# Nanobody design against a RimI-like acetylase

The starting design is a 116-residue nanobody for which modelling finds no confident pose on its target, the ribosomal protein S18 acetylase RimI-like enzyme from Actinomycetes. Every structure and binding outcome here is computed, and nothing has been measured.

Target: MAGLLAGAIAVAYHPVTVDIDRLVVDPSAHRQGIGRALVQDVVRRAEGRMIEVSTGRDNAPARRLYESLGFRTTRDVEVLAGLWVTRYAHCP

Starting design: EVQLQASGGGLVQAGGSLRLSCAASRSKRRKLVTGWYRQAPGKQRELVASILYDGRTAYPDSVKGRFAISRDNAENTVYLQMNSLKPEDTAVYYCNTITWGLKEFWGQGTQVTVSS

A model of the two together, with the target as the first chain:
């Protein structure tokens, strides 16, 4: 995505599962649905595999996005004092 | 999997300095946080420094201002610079990494001994 970057997603496709390592959307492009489109593409490319992702518990936009696409929380973890991470999974 | 190797411990006089290294194996697992812990005889393991994926650091009051954690991504290594060492800093020091998949990995310990 040289020259113009409105959003990017880093994904690891394993034989049984898929991990979303990072989702980044340019703040100026938030209202254009780019984050949703990137995640929807991952769901299609997963071909029925379970998809997992973690985000900060305080990251309400990311949490709303994942939940709107059928991801469900699997656990909340306090990784360090005050640092909470929510783990999500999308199962077909 | 992530394999961690802690090194750099030794004997040092009070007021001295040491730099510990935590070298990580190459892994597809993305690291969320790396931390240094210590455990003195008869005491519980305690966190003494942490560095997040975005570079934020944190320290308990007992070492704040004396210890500094840093990261060299090119070397897959996290460092702990320990200055103004006190006998109370004597412990086995361990590094630990938690990945975004919430998997936890520990290195072997390295002994730090601070003599008065």
């Amino acid at each position: 995505m040289a020259g113009l970057l409105a959003g990017a997603i880093a994904v690891a496709y394993h034989p049984v599962t898929v991990d979303i390592d990072r989702l980044v959307v340019d703040p100026s492009a938030h209202r254009q649905g780019i984050g949703r489109a990137l995640v929807q593409d991952v769901v299609r490319r997963a071909e029925g595999r379970m998809i997992e992702v973690s985000t900060g518990r305080d990251n309400a936009p990311a949490r709303r996005l994942y939940e709107s696409l059928g991801f469900r929380t699997t656990r909340d973890v306090e990784v360090l004092a005050g640092l909470w991470v929510t783990r999500y999974a999308h199962c077909p | 999997e992530v394999q961690l190797q802690a090194s750099g411990g030794g004997l040092v006089q009070a007021g001295g300095s040491l730099r510990l290294s935590c070298a990580a194996s190459r892994s597809k697992r993305r690291k969320l946080v790396t931390g240094w812990y210590r455990q003195a005889p008869g005491k519980q393991r305690e966190l003494v420094a942490s560095i997040l994926y975005d570079g934020r650091t944190a320290y308990p009051d007992s070492v704040k201002g004396r210890f500094a954690i840093s990261r060299d991504n090119a070397e897959n290594t996290v460092y702990l610079q320990m200055n103004s060492l006190k006998p109370e800093d004597t412990a086995v020091y361990y590094c630990n990494t938690i990945t975004w998949g919430l998997k936890e990995f520990w290195g072997q310990g390295t002994q730090v001994t601070v003599s008065s």

Residues are numbered sequentially along each chain, without an antibody numbering scheme. Each trial changes the template, meaning the best binder so far.

## Trial 1: T to N at position 34, I to W at position 98

Problem. Without a reliable pose, neither T34 in CDR1 nor I98 in CDR3 has known contacts. Should this variant be expected to bind worse than the starting design?

Solution. No, it is predicted to bind better and becomes the template. W98 rests against target V77 and V79, while N34 makes no consistent contact. A broad aromatic ring plausibly suits these hydrophobic valines, though neither change is tested alone.

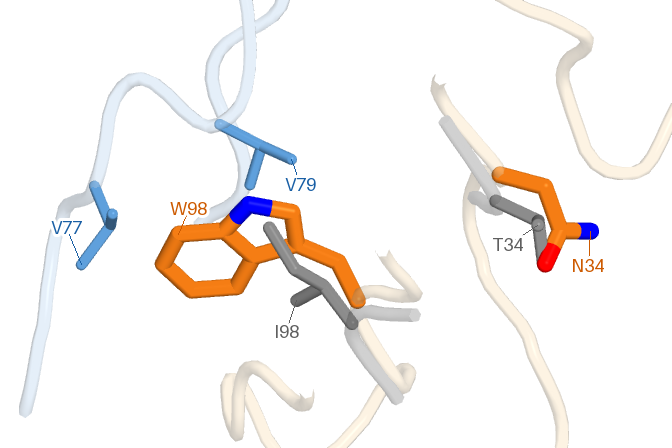
I to W at position 98 and T to N at position 34 are shown with target V77 and V79, with old side chains gray, new ones orange and target residues blue. Only one of the repeated predictions is pictured each time, with dashes for its possible hydrogen bonds; the discussion ignores those that don't recur across predictions.

## Trial 2: N to S at position 34, W to R at position 98, G to S at position 101

Problem. N34 has no regular partner, W98 covers target V77 and V79, and G101 in CDR3 grazes target S54, R75 and R87. Is the variant a poorer predicted binder?

Solution. Yes, poorer in the model. R98 only brushes target V77, S101 grazes the two arginines, and S34 makes no lasting contact. Although binder L52 gains contact with target L80, losing the aromatic cover over the valines probably costs more.

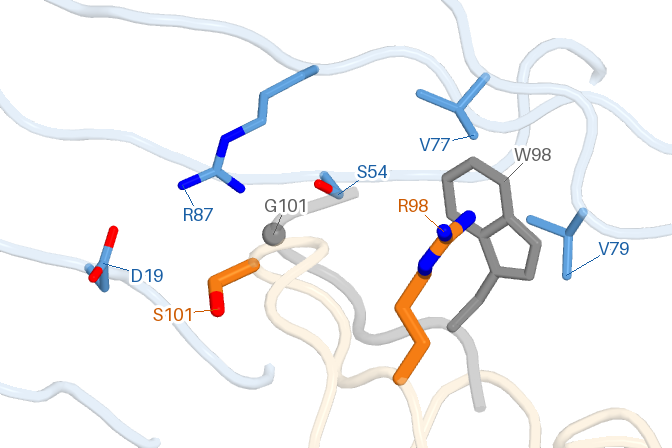
G to S at position 101 and W to R at position 98 appear with target S54, V77, V79 and R87.

## Trial 3: L to I at position 52, G to E at position 101

Problem. L52 in CDR2 leans on target L83, and G101 skims target S54, R75 and R87. Predict the direction in which affinity shifts.

Solution. Downward; predicted affinity drops sharply, and no reliable pose remains. Glutamate might seem to complement the arginines, but it could crowd the loop or be repelled by nearby target D19 and D21. Isoleucine's different branching may also contribute.

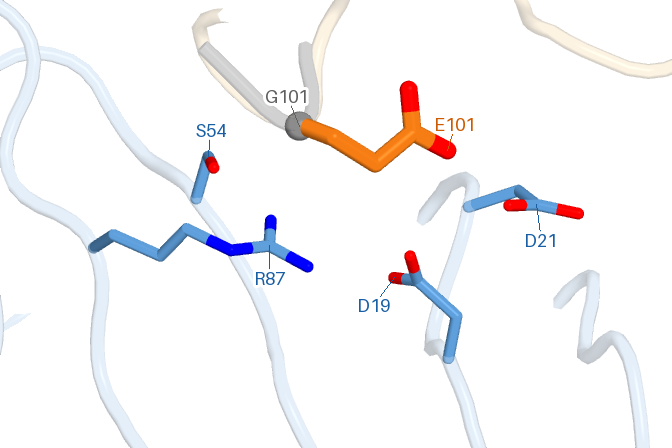
G to E at position 101 is overlaid on the earlier pose, beside target D19, D21, S54 and R87.

## Trial 4: R to E at position 30, G to W at position 101

Problem. R30 in CDR1 hydrogen-bonds to the backbone of target D21 and lies against R22 despite their like charges. G101 touches the target only lightly. Is predicted binding up, down or flat?

Solution. Down, with the modelled pose now uncertain. Any relief of charge repulsion is apparently outweighed, perhaps by loss of the arginine's contacts or by tryptophan's bulk.

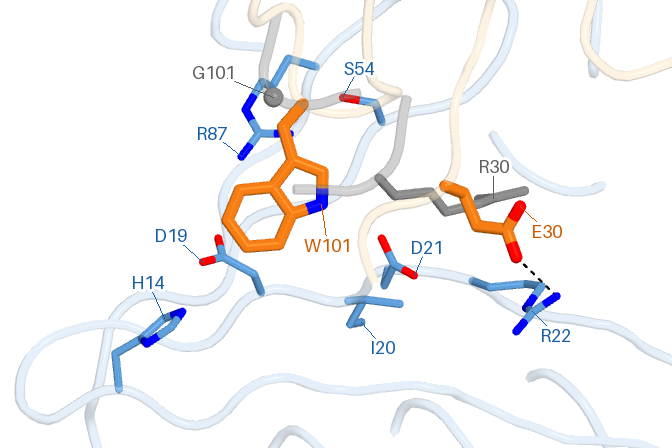
G to W at position 101 and R to E at position 30 appear with target D21, R22, S54 and R87.

## Trial 5: G to Y at position 101, L to K at position 102

Problem. Beside the lightly engaged G101, L102 nestles among target R75, V77, V85 and R87, with a backbone hydrogen bond to R75. Should we expect weaker binding?

Solution. Yes, it is predicted to be far weaker, with no dependable pose. Lysine would bring positive charge between two arginines, and tyrosine may not fit. Either could be responsible.

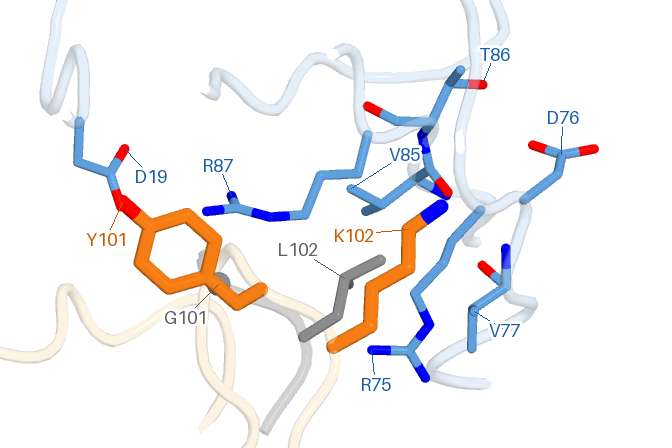
L to K at position 102 and G to Y at position 101 are overlaid on the earlier pose, near target R75, V77, V85 and R87.

## Trial 6: K to D at position 103

Problem. K103 in CDR3 has no persistent target contact. Is the variant a poorer predicted binder than the template?

Solution. No, it is a better one in the model and becomes the template. D103 has no persistent partner either, so contacts do not explain the gain. Reversing the charge may ease long-range repulsion from the target's arginines.

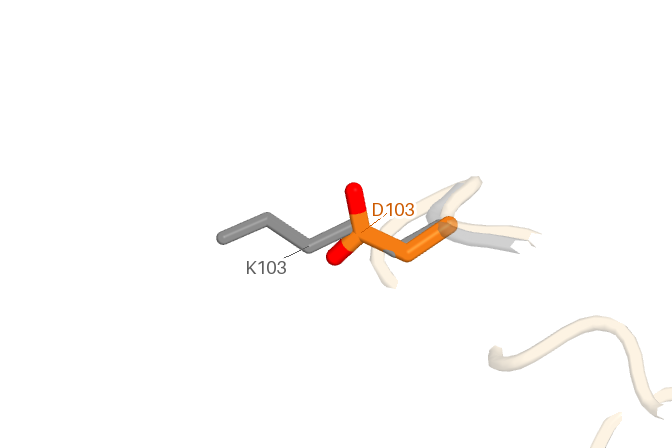
K to D at position 103 is shown with no target residue close enough to draw.

## Trial 7: L to A at position 32

Problem. L32 in CDR1 sits against target V79 and V85. Which way is affinity expected to move?

Solution. Steeply downward in the prediction, and the binder no longer settles into a clear pose. Alanine's methyl group is probably too short to reach across the two valines.

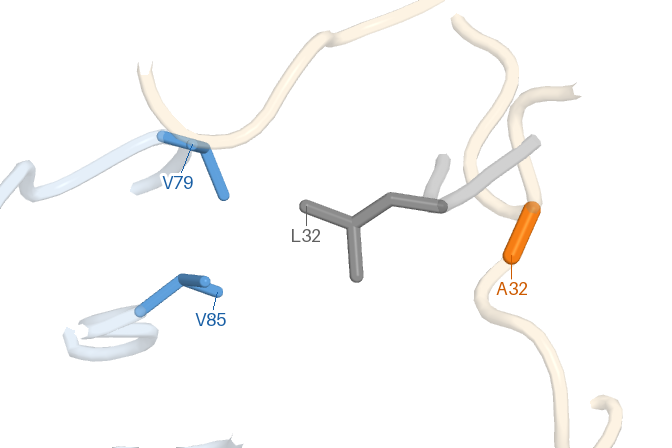
L to A at position 32 is overlaid on the earlier pose, beside target V79 and V85.

## Trial 8: L to F at position 32

Problem. The template's L32 again bridges target V79 and V85. Up, down or flat for modelled binding?

Solution. Far down, in the model. F32 keeps both valines and adds target L83, but binder R30 loses its hydrogen bond to target D21, and binder W100 loses contact with target V85. The ring appears to disturb the surrounding fit, suggesting that size and shape matter alongside hydrophobicity.

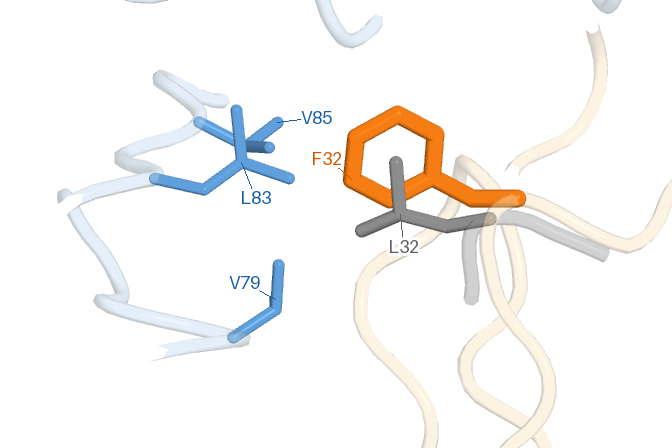
L to F at position 32 appears with target V79, L83 and V85.

## Trial 9: G to S at position 101

Problem. G101 lies at the edge of contact with target S54, R75 and R87. Should the variant be expected to bind worse?

Solution. No, predicted binding is about the same, and the template stays. S101 grazes the same three residues. A small side chain seems tolerated, so this change is unlikely to explain the loss in trial 2.

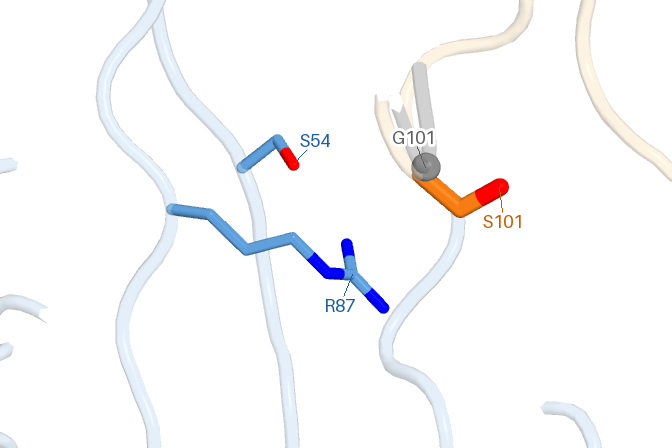
G to S at position 101 appears with target S54 and R87.

## Trial 10: V to H at position 33, L to Y at position 52, L to M at position 102

Problem. V33 in CDR1 meets target L80, L52 meets target L83, and L102 sits among target R75, V77, V85 and R87. Is this a poorer predicted binder?

Solution. Yes, much poorer in the model, with no convincing pose. Two aliphatic contacts become bulkier, more polar rings, and a branched leucine becomes a flexible methionine. Any of these could spoil the packing.

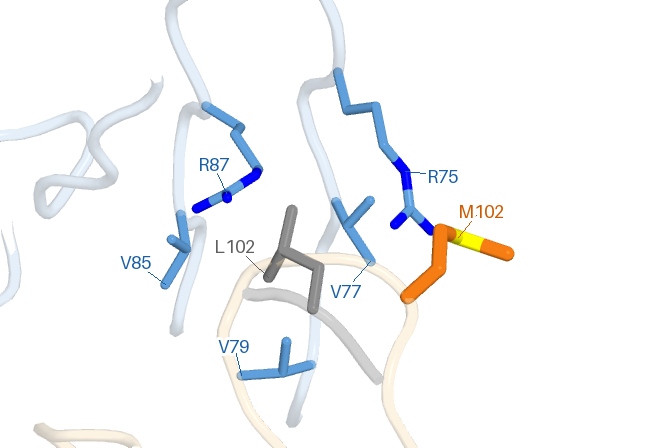
L to M at position 102 is overlaid on the earlier pose, among target R75, V77, V85 and R87.

## Trial 11: L to I at position 52, W to Y at position 100

Problem. L52 contacts target L83. W100 in CDR3 lies against target S54, T55 and V85, with a backbone hydrogen bond to S54. Predict the shift in affinity.

Solution. Downward; computed affinity falls. I52 only skims target L80 and L83. Y100 makes backbone hydrogen bonds to target S54 and R87 but loses tryptophan's packing, while binder V33 gains contact with target V79. The additions apparently do not repay the looser fit at the changed positions.

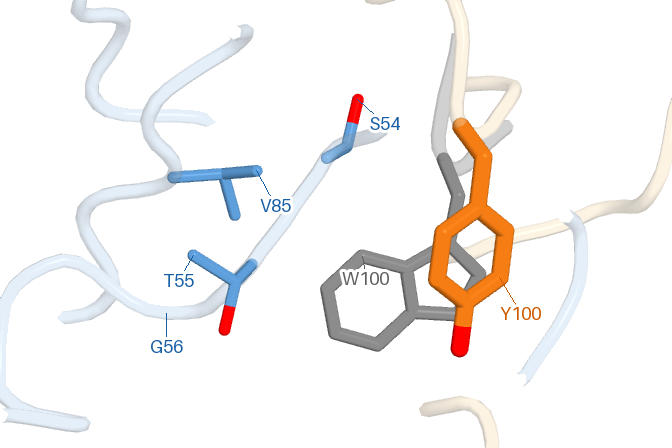
W to Y at position 100 appears with target S54, T55, G56 and V85.

## Trial 12: Y to D at position 53, T to L at position 99, G to S at position 101

Problem. Y53 in CDR2 and T99 in CDR3 have no stable target contacts, and G101 brushes target S54, R75 and R87. Is predicted binding up, down or flat?

Solution. Up in the model, and all three changes enter the template. S101 makes a backbone hydrogen bond to target R87, and binder L32 extends to target L83. D53 and L99 still lack stable partners. Since serine alone made little difference, one or both probably help indirectly, perhaps through charge or loop shape.

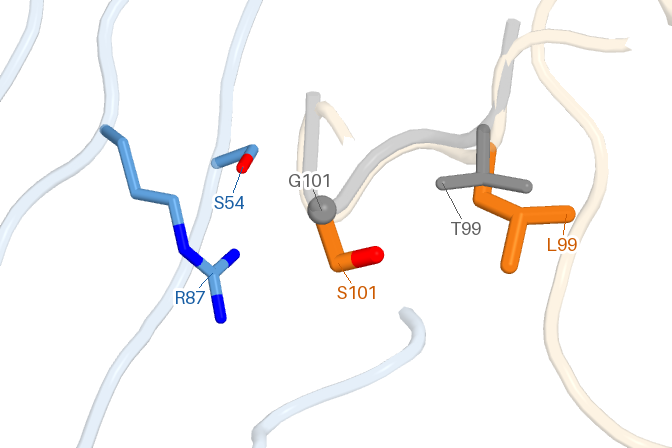
G to S at position 101 and T to L at position 99 appear with target S54 and R87.

## Trial 13: R to L at position 30, V to K at position 33

Problem. R30 lies against the like-charged target R22, and V33 against target L80. Should we expect this variant to bind worse?

Solution. Yes, far worse by prediction, and its placement becomes uncertain. Lysine puts a charge at a hydrophobic contact, while leucine lacks arginine's reach. Their effects cannot be separated.

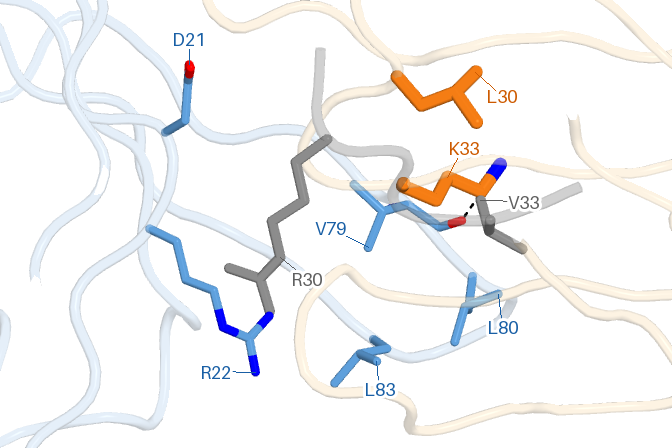
R to L at position 30 and V to K at position 33 appear with target D21, R22, V79, L80 and L83.

## Trial 14: R to K at position 30, L to M at position 32

Problem. R30 contacts target R22, and L32 fits against target V79, L83 and V85. Is the variant a poorer predicted binder?

Solution. Yes, far poorer, and the model gives no trustworthy pose. Both changes preserve broad chemical character, which suggests that at least one position depends on exact shape.

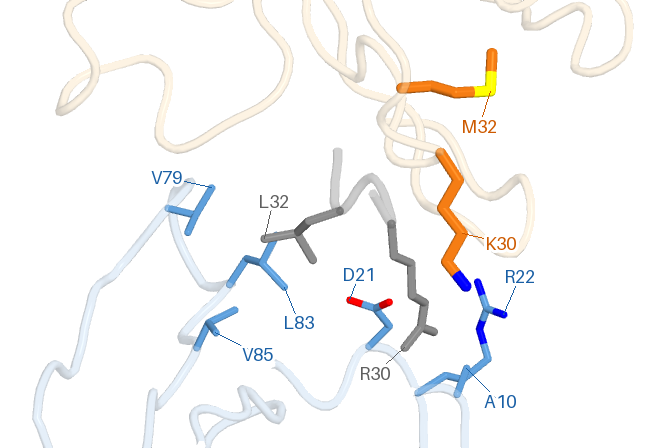
L to M at position 32 and R to K at position 30 are overlaid on the earlier pose, near target R22, V79, L83 and V85.

## Trial 15: L to Q at position 102

Problem. L102 packs among target R75, V77, V85 and R87, with its backbone hydrogen bond to R75. In which direction should predicted affinity move?

Solution. Downward, by a large computed margin. Q102 keeps all four neighbours and hydrogen-bonds to target R75 and to the backbones of R75 and V85. These bonds probably cannot offset burying a polar amide where leucine fits snugly.

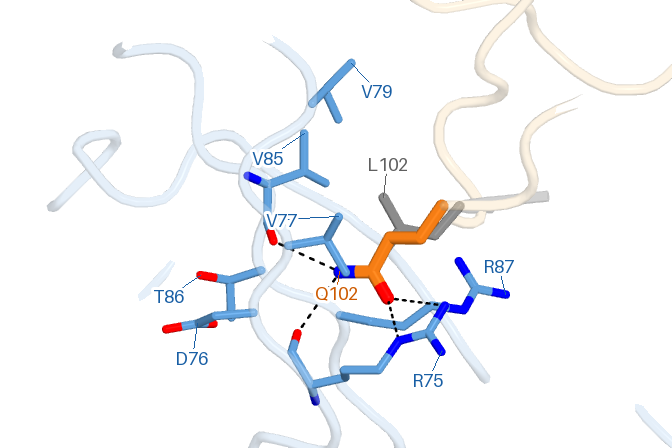
L to Q at position 102 appears with target R75, V77, V85 and R87.

## Trial 16: S to A at position 101, L to V at position 102

Problem. S101 makes a backbone hydrogen bond to target R87, and L102 occupies the space among target R75, V77, V85 and R87. Up, down or flat for predicted binding?

Solution. Far down in the model, without a secure pose. Alanine could in principle keep a backbone bond, so the shorter reach of valine is the likelier cause, though it is not tested alone.

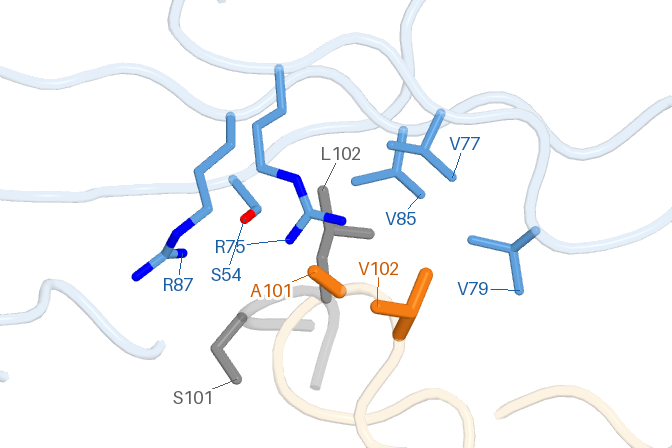
L to V at position 102 and S to A at position 101 are overlaid on the earlier pose, near target S54, R75, V77, V85 and R87.

## The final design and what the target wants

The best design comes from trial 12 and carries N34, D53, W98, L99, S101 and D103. It is predicted to bind far better than the start, with moderate confidence in its interface.

Final design: EVQLQASGGGLVQAGGSLRLSCAASRSKRRKLVNGWYRQAPGKQRELVASILDDGRTAYPDSVKGRFAISRDNAENTVYLQMNSLKPEDTAVYYCNTWLWSLDEFWGQGTQVTVSS

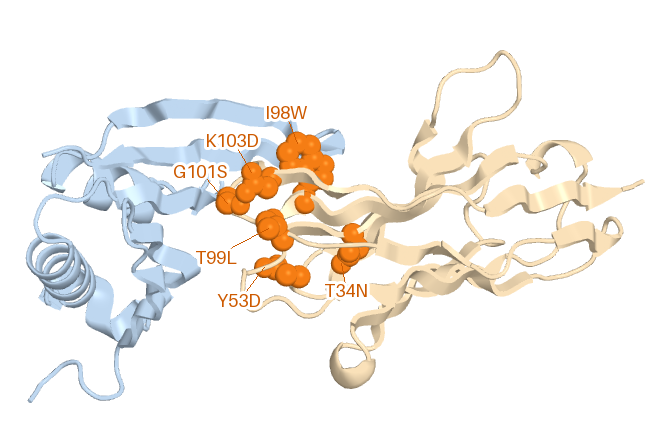
The whole final complex shows the target in pale blue and the binder in pale orange, with side chains that differ from the start as orange spheres.

The predictions favor closely fitted hydrophobic side chains across the target's strands. The strongest evidence is for leucine at binder position 32, against target V79, L83 and V85, and at position 102, among target R75, V77, V85 and R87. Binder W98 covers target V79, W100 meets target T55 and V85, and V33 and L52 contact target L80 and L83 respectively. Backbone hydrogen bonds join binder positions 100, 101 and 102 to target S54, R87 and R75.

With less certainty, since most alternatives come in combinations, the predictions favor a small residue at binder position 101 and arginine at position 30, despite the nearby target R22. Away from direct contact, they prefer aspartate to lysine at position 103. They disfavor resizing the fitted leucines, putting charge on hydrophobic contacts, and trading close packing for extra hydrogen bonds.